# Side-chain replacements in a minibinder against arsenate reductase

The target is arsenate reductase: MTTTIYHNPNCGTSRNVLALIRNSGEEPEVIEYLKTPPSRERLVALIAAMGIPVHDLLRRKGTPYDELGLDDPKFSDDELIDLMLAHPILINRPIVETPLGTRLCRPSEAVLEILPNPQQGEFRKEDGERVVDADGRRVNESAAR

The starting design is a 64-residue minibinder: SVEMIQELIRIILAEGPDEKKIKAMIQQFDPEDDKLFEKEAAKLPPAERAKVMAYFKKYNGGSQ

Predicted starting complex, target first:
Amino acid sequence: MTTTIYHNPNCGTSRNVLALIRNSGEEPEVIEYLKTPPSRERLVALIAAMGIPVHDLLRRKGTPYDELGLDDPKFSDDELIDLMLAHPILINRPIVETPLGTRLCRPSEAVLEILPNPQQGEFRKEDGERVVDADGRRVNESAAR
Amino acid sequence: SVEMIQELIRIILAEGPDEKKIKAMIQQFDPEDDKLFEKEAAKLPPAERAKVMAYFKKYNGGSQ
């Protein structure tokens, strides 16, 4: 079984997701996509597997999104994908791929929906927020329903 | 990480802070970084907290 994370270590969401994967007892393949961008074919496959509109993968903050005018509906999916490949910072993160699915994990706890193995104990985000209790259960699961 | 946030705070509070670097670091923040930054900033004396929060507010636009 292979879990892959498209990771930015400067991003708290990405760091918390990586830590959640590790709290399930897995060591994922870690791809720093800003250094090693996916191929076009790989990016297309990831977006298809996530089941989201291509535009929904775009990151606005700290990227050339506004300078490129990406709110304009004239951009085709292919044009947006080409722009992501030309400017990898536009690709939002983290993307996690497991045997159970592929997701843009924002917020971090969304990764729990696609991890094949249970959490091995309590998990707290870097800021101390508890996400998983000592029994390995998601803290707000009942409240979310 | 706490270490990354603490380094950013040190950079902000330095004499002649490097505003381009501060902007670049803050612009990578997600909401989970925002929480961590606010928690670490709350530990500072009032004058220092005000300074770090001013840079945070200046460069931390709506995030995804």
């Amino acid at each position: 079984m292979t879990t892959t994370i498209y990771h930015n270590p400067n991003c708290g969401t990405s760091r918390n997701v990586l830590a959640l994967i590790r709290n399930s007892g897995e060591e994922p393949e870690v791809i720093e996509y800003l250094k090693t961008p996916p191929s076009r074919e790989r990016l297309v496959a990831l977006i298809a597997a996530m089941g989201i509109p291509v535009h929904d993968l775009l990151r606005r903050k700290g990227t050339p999104y506004d300078e490129l005018g990406l709110d304009d509906p004239k951009f085709s999916d292919d044009e947006l994908i080409d722009l992501m490949l030309a400017h990898p910072i536009l690709i939002n993160r983290p993307i996690v791929e497991t045997p159970l699915g592929t997701r843009l994990c924002r917020p971090s706890e969304a990764v729990l929906e696609i991890l094949p193995n249970p959490q091995q104990g309590e998990f707290r985000k870097e800021d101390g927020e508890r996400v998983v209790d000592a029994d390995g259960r998601r803290v707000n699961e009942s409240a979310a329903r | 990480s706490v270490e990354m946030i603490q380094e950013l705070i040190r950079i902000i509070l330095a004499e002649g802070p490097d505003e381009k670097k501060i902007k670049a670091m803050i612009q990578q923040f997600d909401p989970e970084d925002d929480k961590l930054f606010e928690k670490e900033a709350a530990k500072l004396p009032p004058a220092e907290r005000a300074k770090v929060m001013a840079y945070f507010k200046k460069y931390n636009g709506g995030s995804q």

The target site is polar and rich in charge. The loop bearing N10 and C11 leads into a helix carrying G12, T13, R15 and N16, with three arginines, R59, R93, and R106, on nearby loops. Flanking this centre are the loop around K61 and a mostly acidic loop running from K125 to E129.

The binder meets the site mainly with the end of helix 2, the following loop and the start of helix 3, presenting the acidic residues D30, E32 and D33. Each round is compared with the parent sequence, the best design up to that point. All structures and changes in binding are computed predictions, unconfirmed by measurement.

## Round 1: P31→E

Here is what P31→E does to the binder: it raises predicted affinity. P31, at the start of helix 3, only grazes target R106, and the glutamate finds no steady partner. Binder D30 gains a hydrogen bond to the backbone of target T13 but loses its salt bridge to R59, while binder S1 loses its backbone hydrogen bond to target E126.

These contacts do not clearly explain the gain, though removing the rigid proline may let the adjoining loop settle differently. E31 is carried forward.

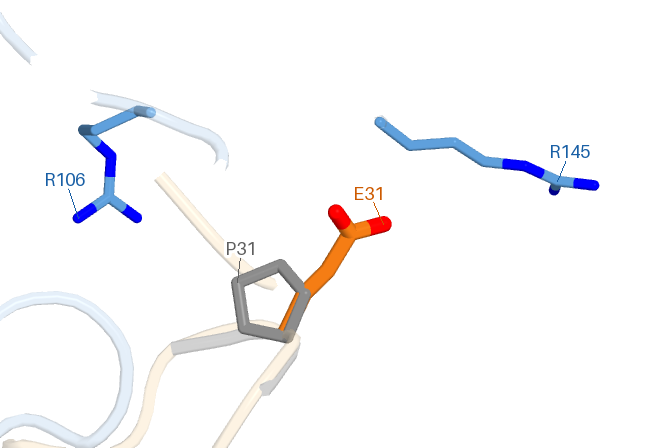
P31→E beside target R106 and R145, with the old side chain gray, the new one orange and target residues blue. Here and below, any dashes link polar atoms that lie close in one sampled model; only those that persist from model to model count as bonds in the text.

## Round 2: E32→Y

The predicted outcome of E32→Y is a loss of target engagement. In the parent sequence, E32 on helix 3 lies against target T13 and K125, forms a salt bridge with K125, and hydrogen-bonds to N16 and to both the side chain and backbone of S108.

The tyrosine variant cannot be placed reliably. A bulky, neutral ring probably cannot reproduce this network, even though it removes a negative charge close to target E109. E32 stays.

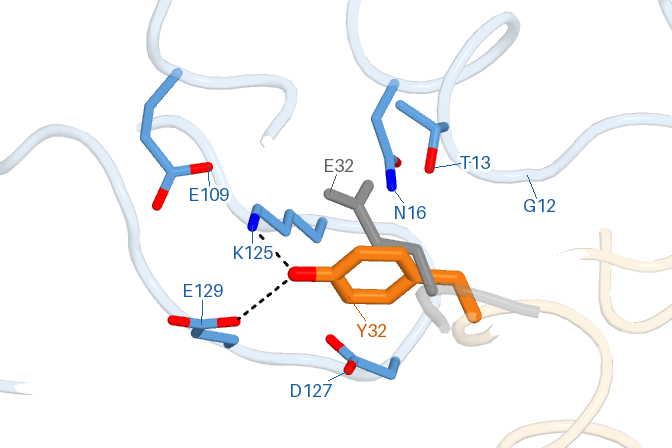
E32→Y among target residues including T13, N16, E109 and K125.

## Round 3: E32→Y and Q64→V

Once E32→Y and Q64→V are made, the binder is expected to grip the target more loosely than the parent sequence does. The carboxylate at position 32 is again removed, and the terminal Q64, which rests against target R60, becomes a smaller, nonpolar residue.

No dependable binding geometry emerges. Valine does not rescue the tyrosine variant, but its own effect is not isolated. Neither replacement is kept.

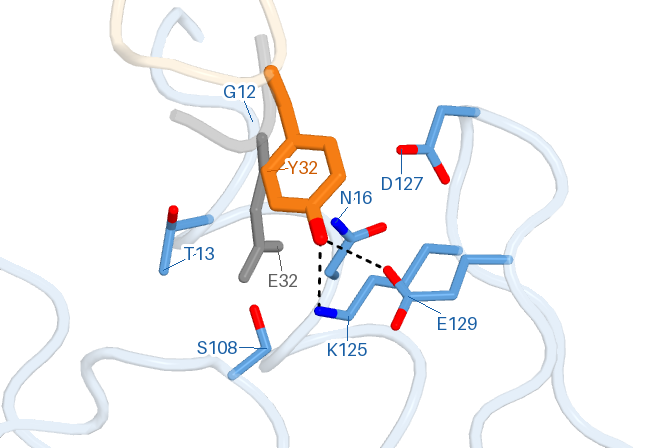
E32→Y in the double variant, with target T13, N16, S108 and K125.

## Round 4: I26→Y and E32→N

For the variant carrying I26→Y and E32→N, computed affinity is lower than for the parent sequence. I26, in helix 2, makes only glancing contact with target K61, and the contacts of both new residues are uncertain.

Asparagine can form hydrogen bonds, but it is shorter than glutamate and has no charge to pair with target K125. That could account for the loss, although Y26 may also contribute. Both replacements are dropped.

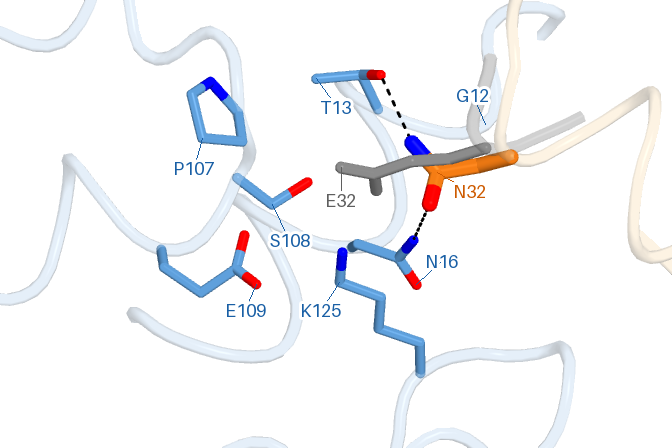
E32→N with target T13, N16, S108, E109 and K125.

## Round 5: E32→R

Here E32→R is examined, and modelled binding is greatly diminished. The model gives no trustworthy arrangement of the complex.

Arginine might seem a good partner for target E109, but it also brings a positive charge toward target K125 and substitutes hydrogen-bond donors for acceptors. The glutamate's favorable contacts apparently outweigh its one like-charged neighbor. The parent sequence stands.

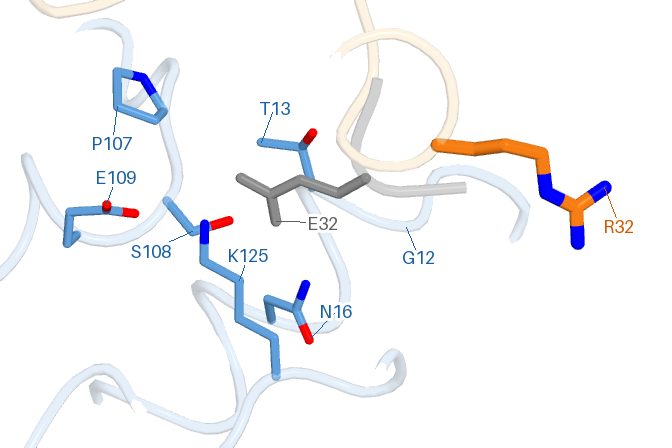
E32→R with target N16, S108, E109 and K125.

## Round 6: Q28→M

Set against the parent sequence, Q28→M is about equivalent in predicted binding. Q28, at the end of helix 2, hydrogen-bonds to target N8 and N10 and lies against N10. Methionine gives up both bonds, keeps the contact with N10 and adds one with target I89. The backbone hydrogen bond to target R93 persists.

Added nonpolar contact seems to offset the lost polar bonds. With no clear gain, Q28 is retained.

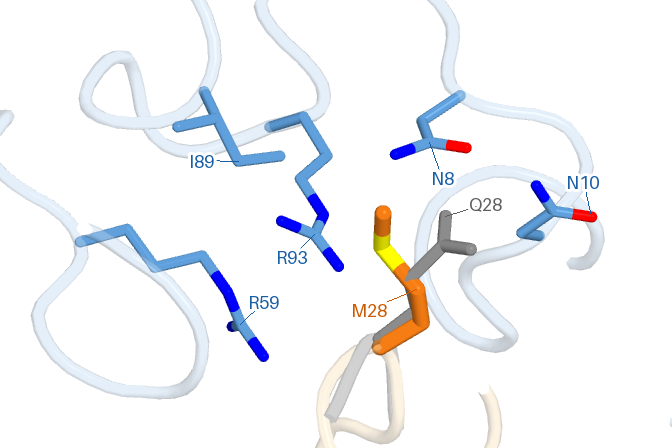
Q28→M with target N8, N10, I89 and R93.

## Round 7: Q28→S

What Q28→S does to the binder is lower its predicted affinity. The variant's position on the target is unresolved, but serine is probably too short to reach target N8 and N10 as glutamine does.

Since methionine is tolerated, reach and packing may matter more here than polarity alone. Q28 again stays.

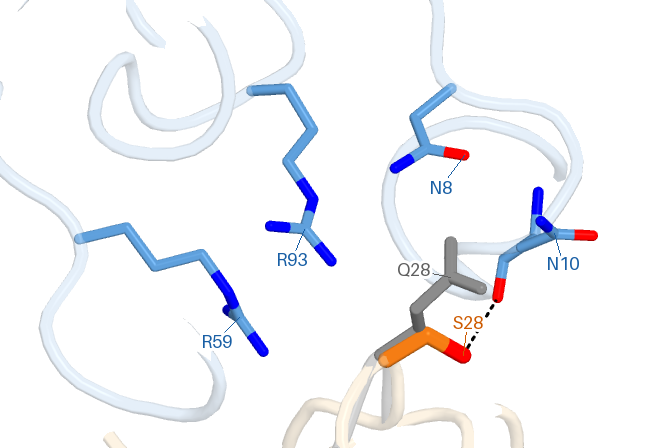
Q28→S with target N8, N10, R59 and R93.

## Round 8: F29→L

The computed outcome of F29→L is improved engagement of the target. This loop position hydrogen-bonds through its backbone to target R59 and K61, whichever side chain it bears.

The differences lie elsewhere. Binder D30 gains a hydrogen bond to the backbone of target G12, and binder E31 gains a salt bridge with target R106, while binder K39 loses its packing against target D127. The smaller leucine may help the loop seat its acidic neighbors. L29 joins the parent sequence.

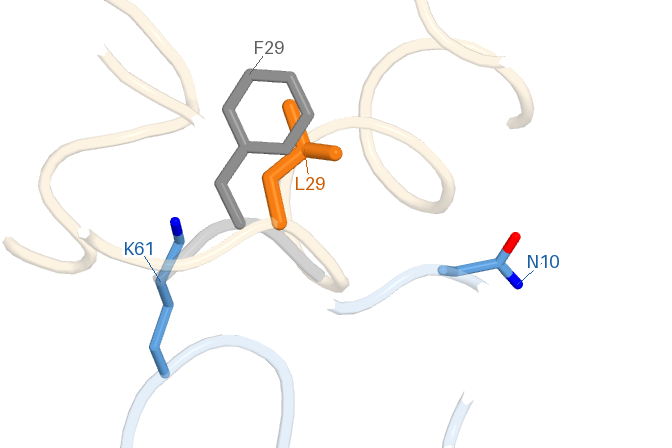
F29→L with target N10 and K61.

## Round 9: Q27→R and L36→H

With Q27→R and L36→H in place, the binder is predicted to hold the target more tightly than the parent sequence does. In helix 2, Q27 contacts target G62, whereas R27 lies along target K61. In helix 3, H36 rests on target E126 and D127 as leucine does, and its polar ring plausibly suits that acidic surface better.

Binder I26 gains a backbone hydrogen bond to target K61, binder S1 regains its bond to target E126, and binder D30 recovers its salt bridge with target R59. In exchange, binder M4 and Q28 lose their packing against target N10, and Q28 loses its backbone bond to target R93. Neither replacement can be credited alone, and both are carried forward.

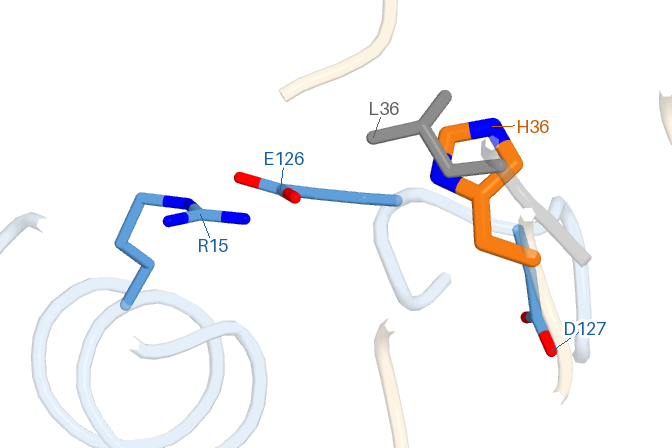
L36→H with target R15, E126 and D127.

## Round 10: D30→E

For variant D30→E, predicted affinity is far lower than for the parent sequence. Loop residue D30 nestles against target C11, hydrogen-bonds to T13 and forms salt bridges with R59, R93 and R106.

Glutamate preserves the charge, yet the variant has no reliable placement. One extra methylene probably pushes the carboxylate away from the spot where all three arginines can reach it. D30 is retained.

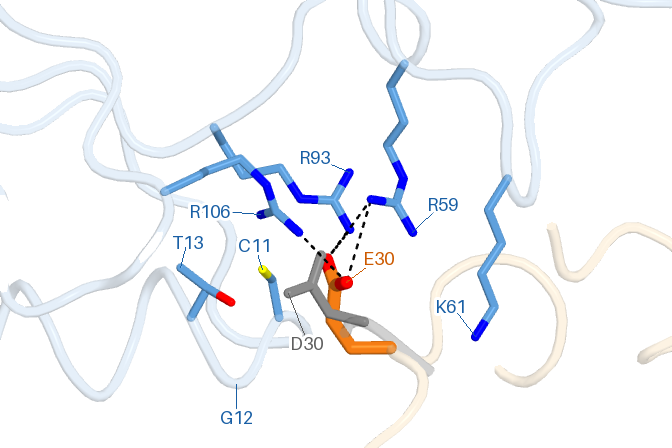
D30→E with target C11, T13, R59, R93 and R106.

## Round 11: M4→Q

Here M4→Q is examined, and predicted binding is essentially unaffected. Both side chains, on helix 1, merely brush target N10 and R15, which fits a tolerant position at the rim. Binder K39 loses its hydrogen bond to the backbone of target D127 without evident cost. The replacement is not adopted.

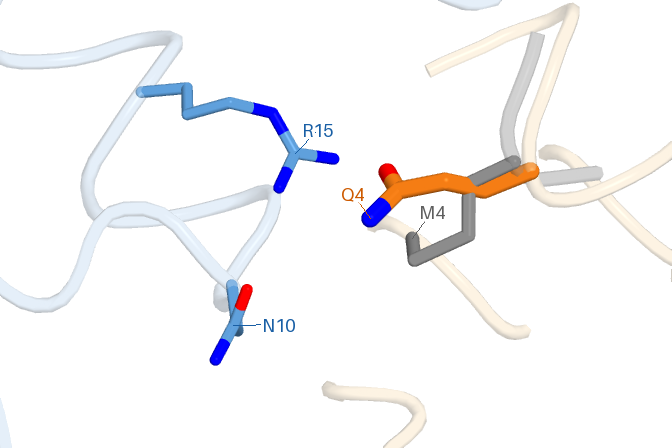
M4→Q with target N10 and R15.

## Round 12: E32→Y

Against the present parent sequence, E32→Y is far weaker in modelled binding. E32 still ties together target T13, N16, S108 and K125, and the tyrosine variant again yields no credible geometry. The replacements at binder positions 27, 29 and 36 apparently do not make that network dispensable. E32 stays.

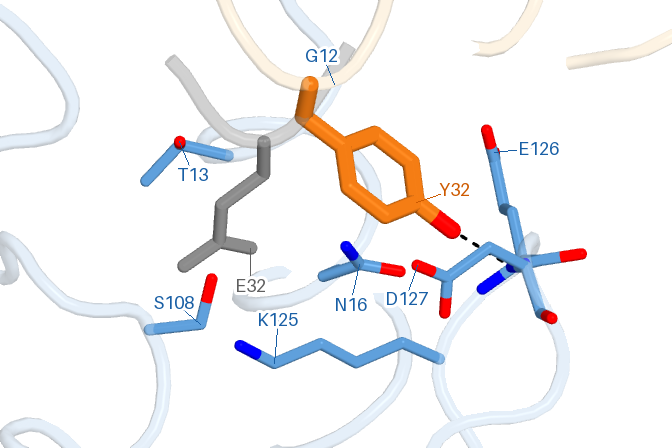
E32→Y with target T13, N16, S108, K125 and D127.

## Round 13: S1→T

The replacement S1→T leaves the binder's predicted affinity about unchanged. At the amino terminus, threonine keeps the backbone hydrogen bond to target E126 and adds contact with target R15. A small contact at a chain end probably contributes little, and S1 is kept.

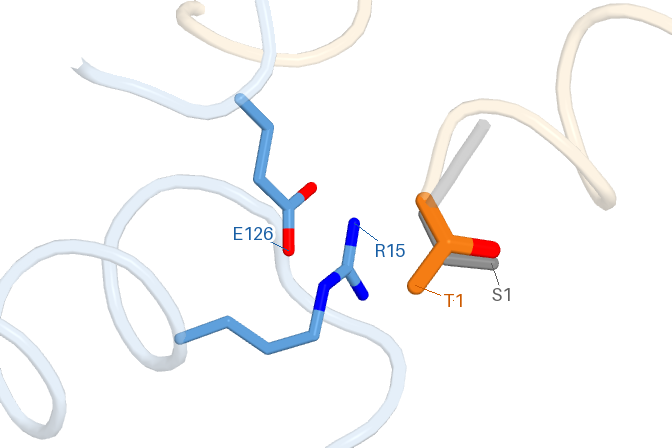
S1→T with target R15 and E126.

## Round 14: E32→H

The expected outcome of E32→H is a large loss of engagement. Histidine leans on target D127 and retains none of the glutamate's contacts with T13, N16, S108 or K125.

Together with the other replacements here, this suggests that the pocket needs a negatively charged hydrogen-bond acceptor with sufficient reach. The parent sequence is unchanged.

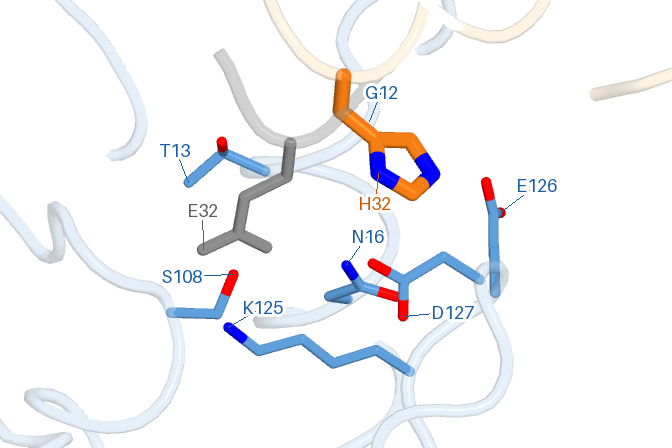
E32→H with target T13, N16, S108, K125 and D127.

## Round 15: E31→K

Once E31→K is made, the binder is expected to grip more tightly than the parent sequence does. The salt bridge from E31 to target R106 disappears, and lysine only skims target T13 and R106, so local contacts do not explain the gain.

New bonds appear in the binder's tail, where S63 forms backbone-to-backbone hydrogen bonds with target R60 and K61, and Q64 hydrogen-bonds to target R59. The benefit may therefore be indirect. K31 is carried forward.

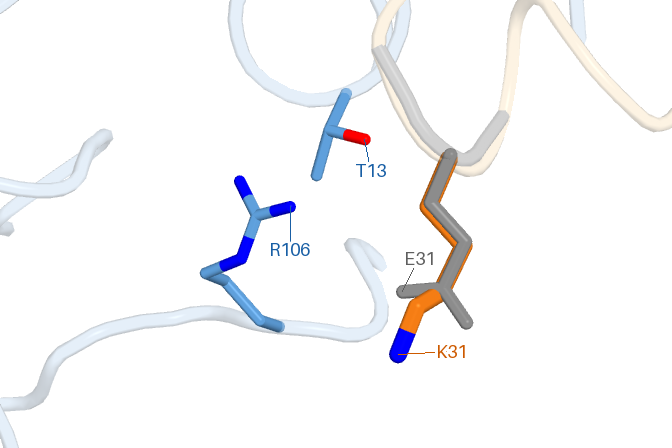
E31→K with target T13 and R106.

## Round 16: D30→S

For variant D30→S, computed affinity falls far below that of the parent sequence. Its contacts cannot be assigned with confidence, but a neutral hydroxyl cannot replace the salt bridges to target R59, R93 and R106.

Read alongside D30→E, this implies that the position needs both the charge and the length of aspartate. D30 stays.

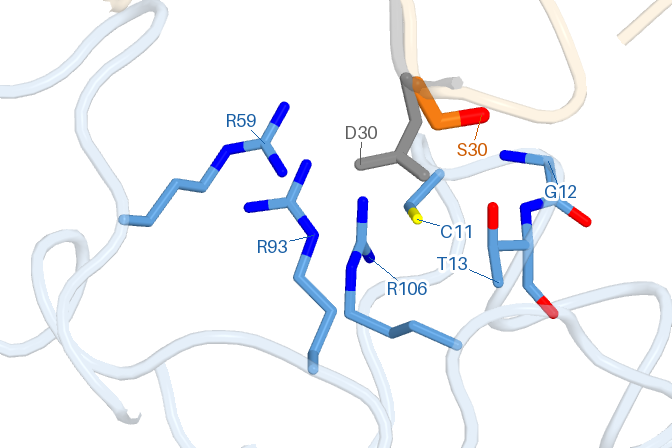
D30→S laid onto the earlier design's pose, with target C11, T13, R59, R93 and R106.

## The resulting design

The best design comes from round 15 and carries Q27→R, F29→L, P31→K (by way of glutamate) and L36→H. It is predicted to bind far better than the starting design, and its interface is modelled with confidence.

Its sequence is: SVEMIQELIRIILAEGPDEKKIKAMIRQLDKEDDKHFEKEAAKLPPAERAKVMAYFKKYNGGSQ

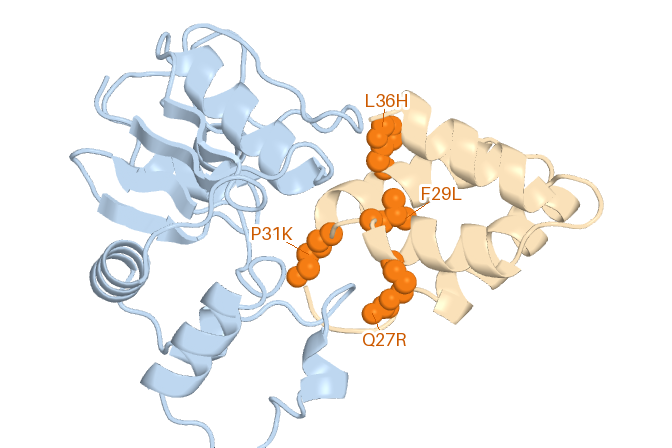
The whole final complex, with the target pale blue, the binder pale orange and side chains that differ from the start as orange spheres.

## What the target wants from a binder

The predictions favor two acidic anchors: an aspartate at binder position 30, among target R59, R93 and R106, and a glutamate at 32, linking target N16, S108 and K125. In the final model, salt bridges from binder D33, D34 and K39 to target R15, K61 and D127, respectively, support them, though these positions are untested. Backbone hydrogen bonds from binder I26, L29 and S63 hold the target's K61 loop.

Gains arise around the anchors. The predictions favor leucine over phenylalanine at 29, lysine over glutamate or proline at 31, and arginine at 27 together with histidine at 36. Position 28 accepts a long side chain, glutamine or methionine, while positions 1 and 4 are indifferent to the replacements tried. The changes to avoid, by the same predictions, are shortening 28 to serine, lengthening or neutralizing D30, and putting an aromatic or positive side chain in place of E32.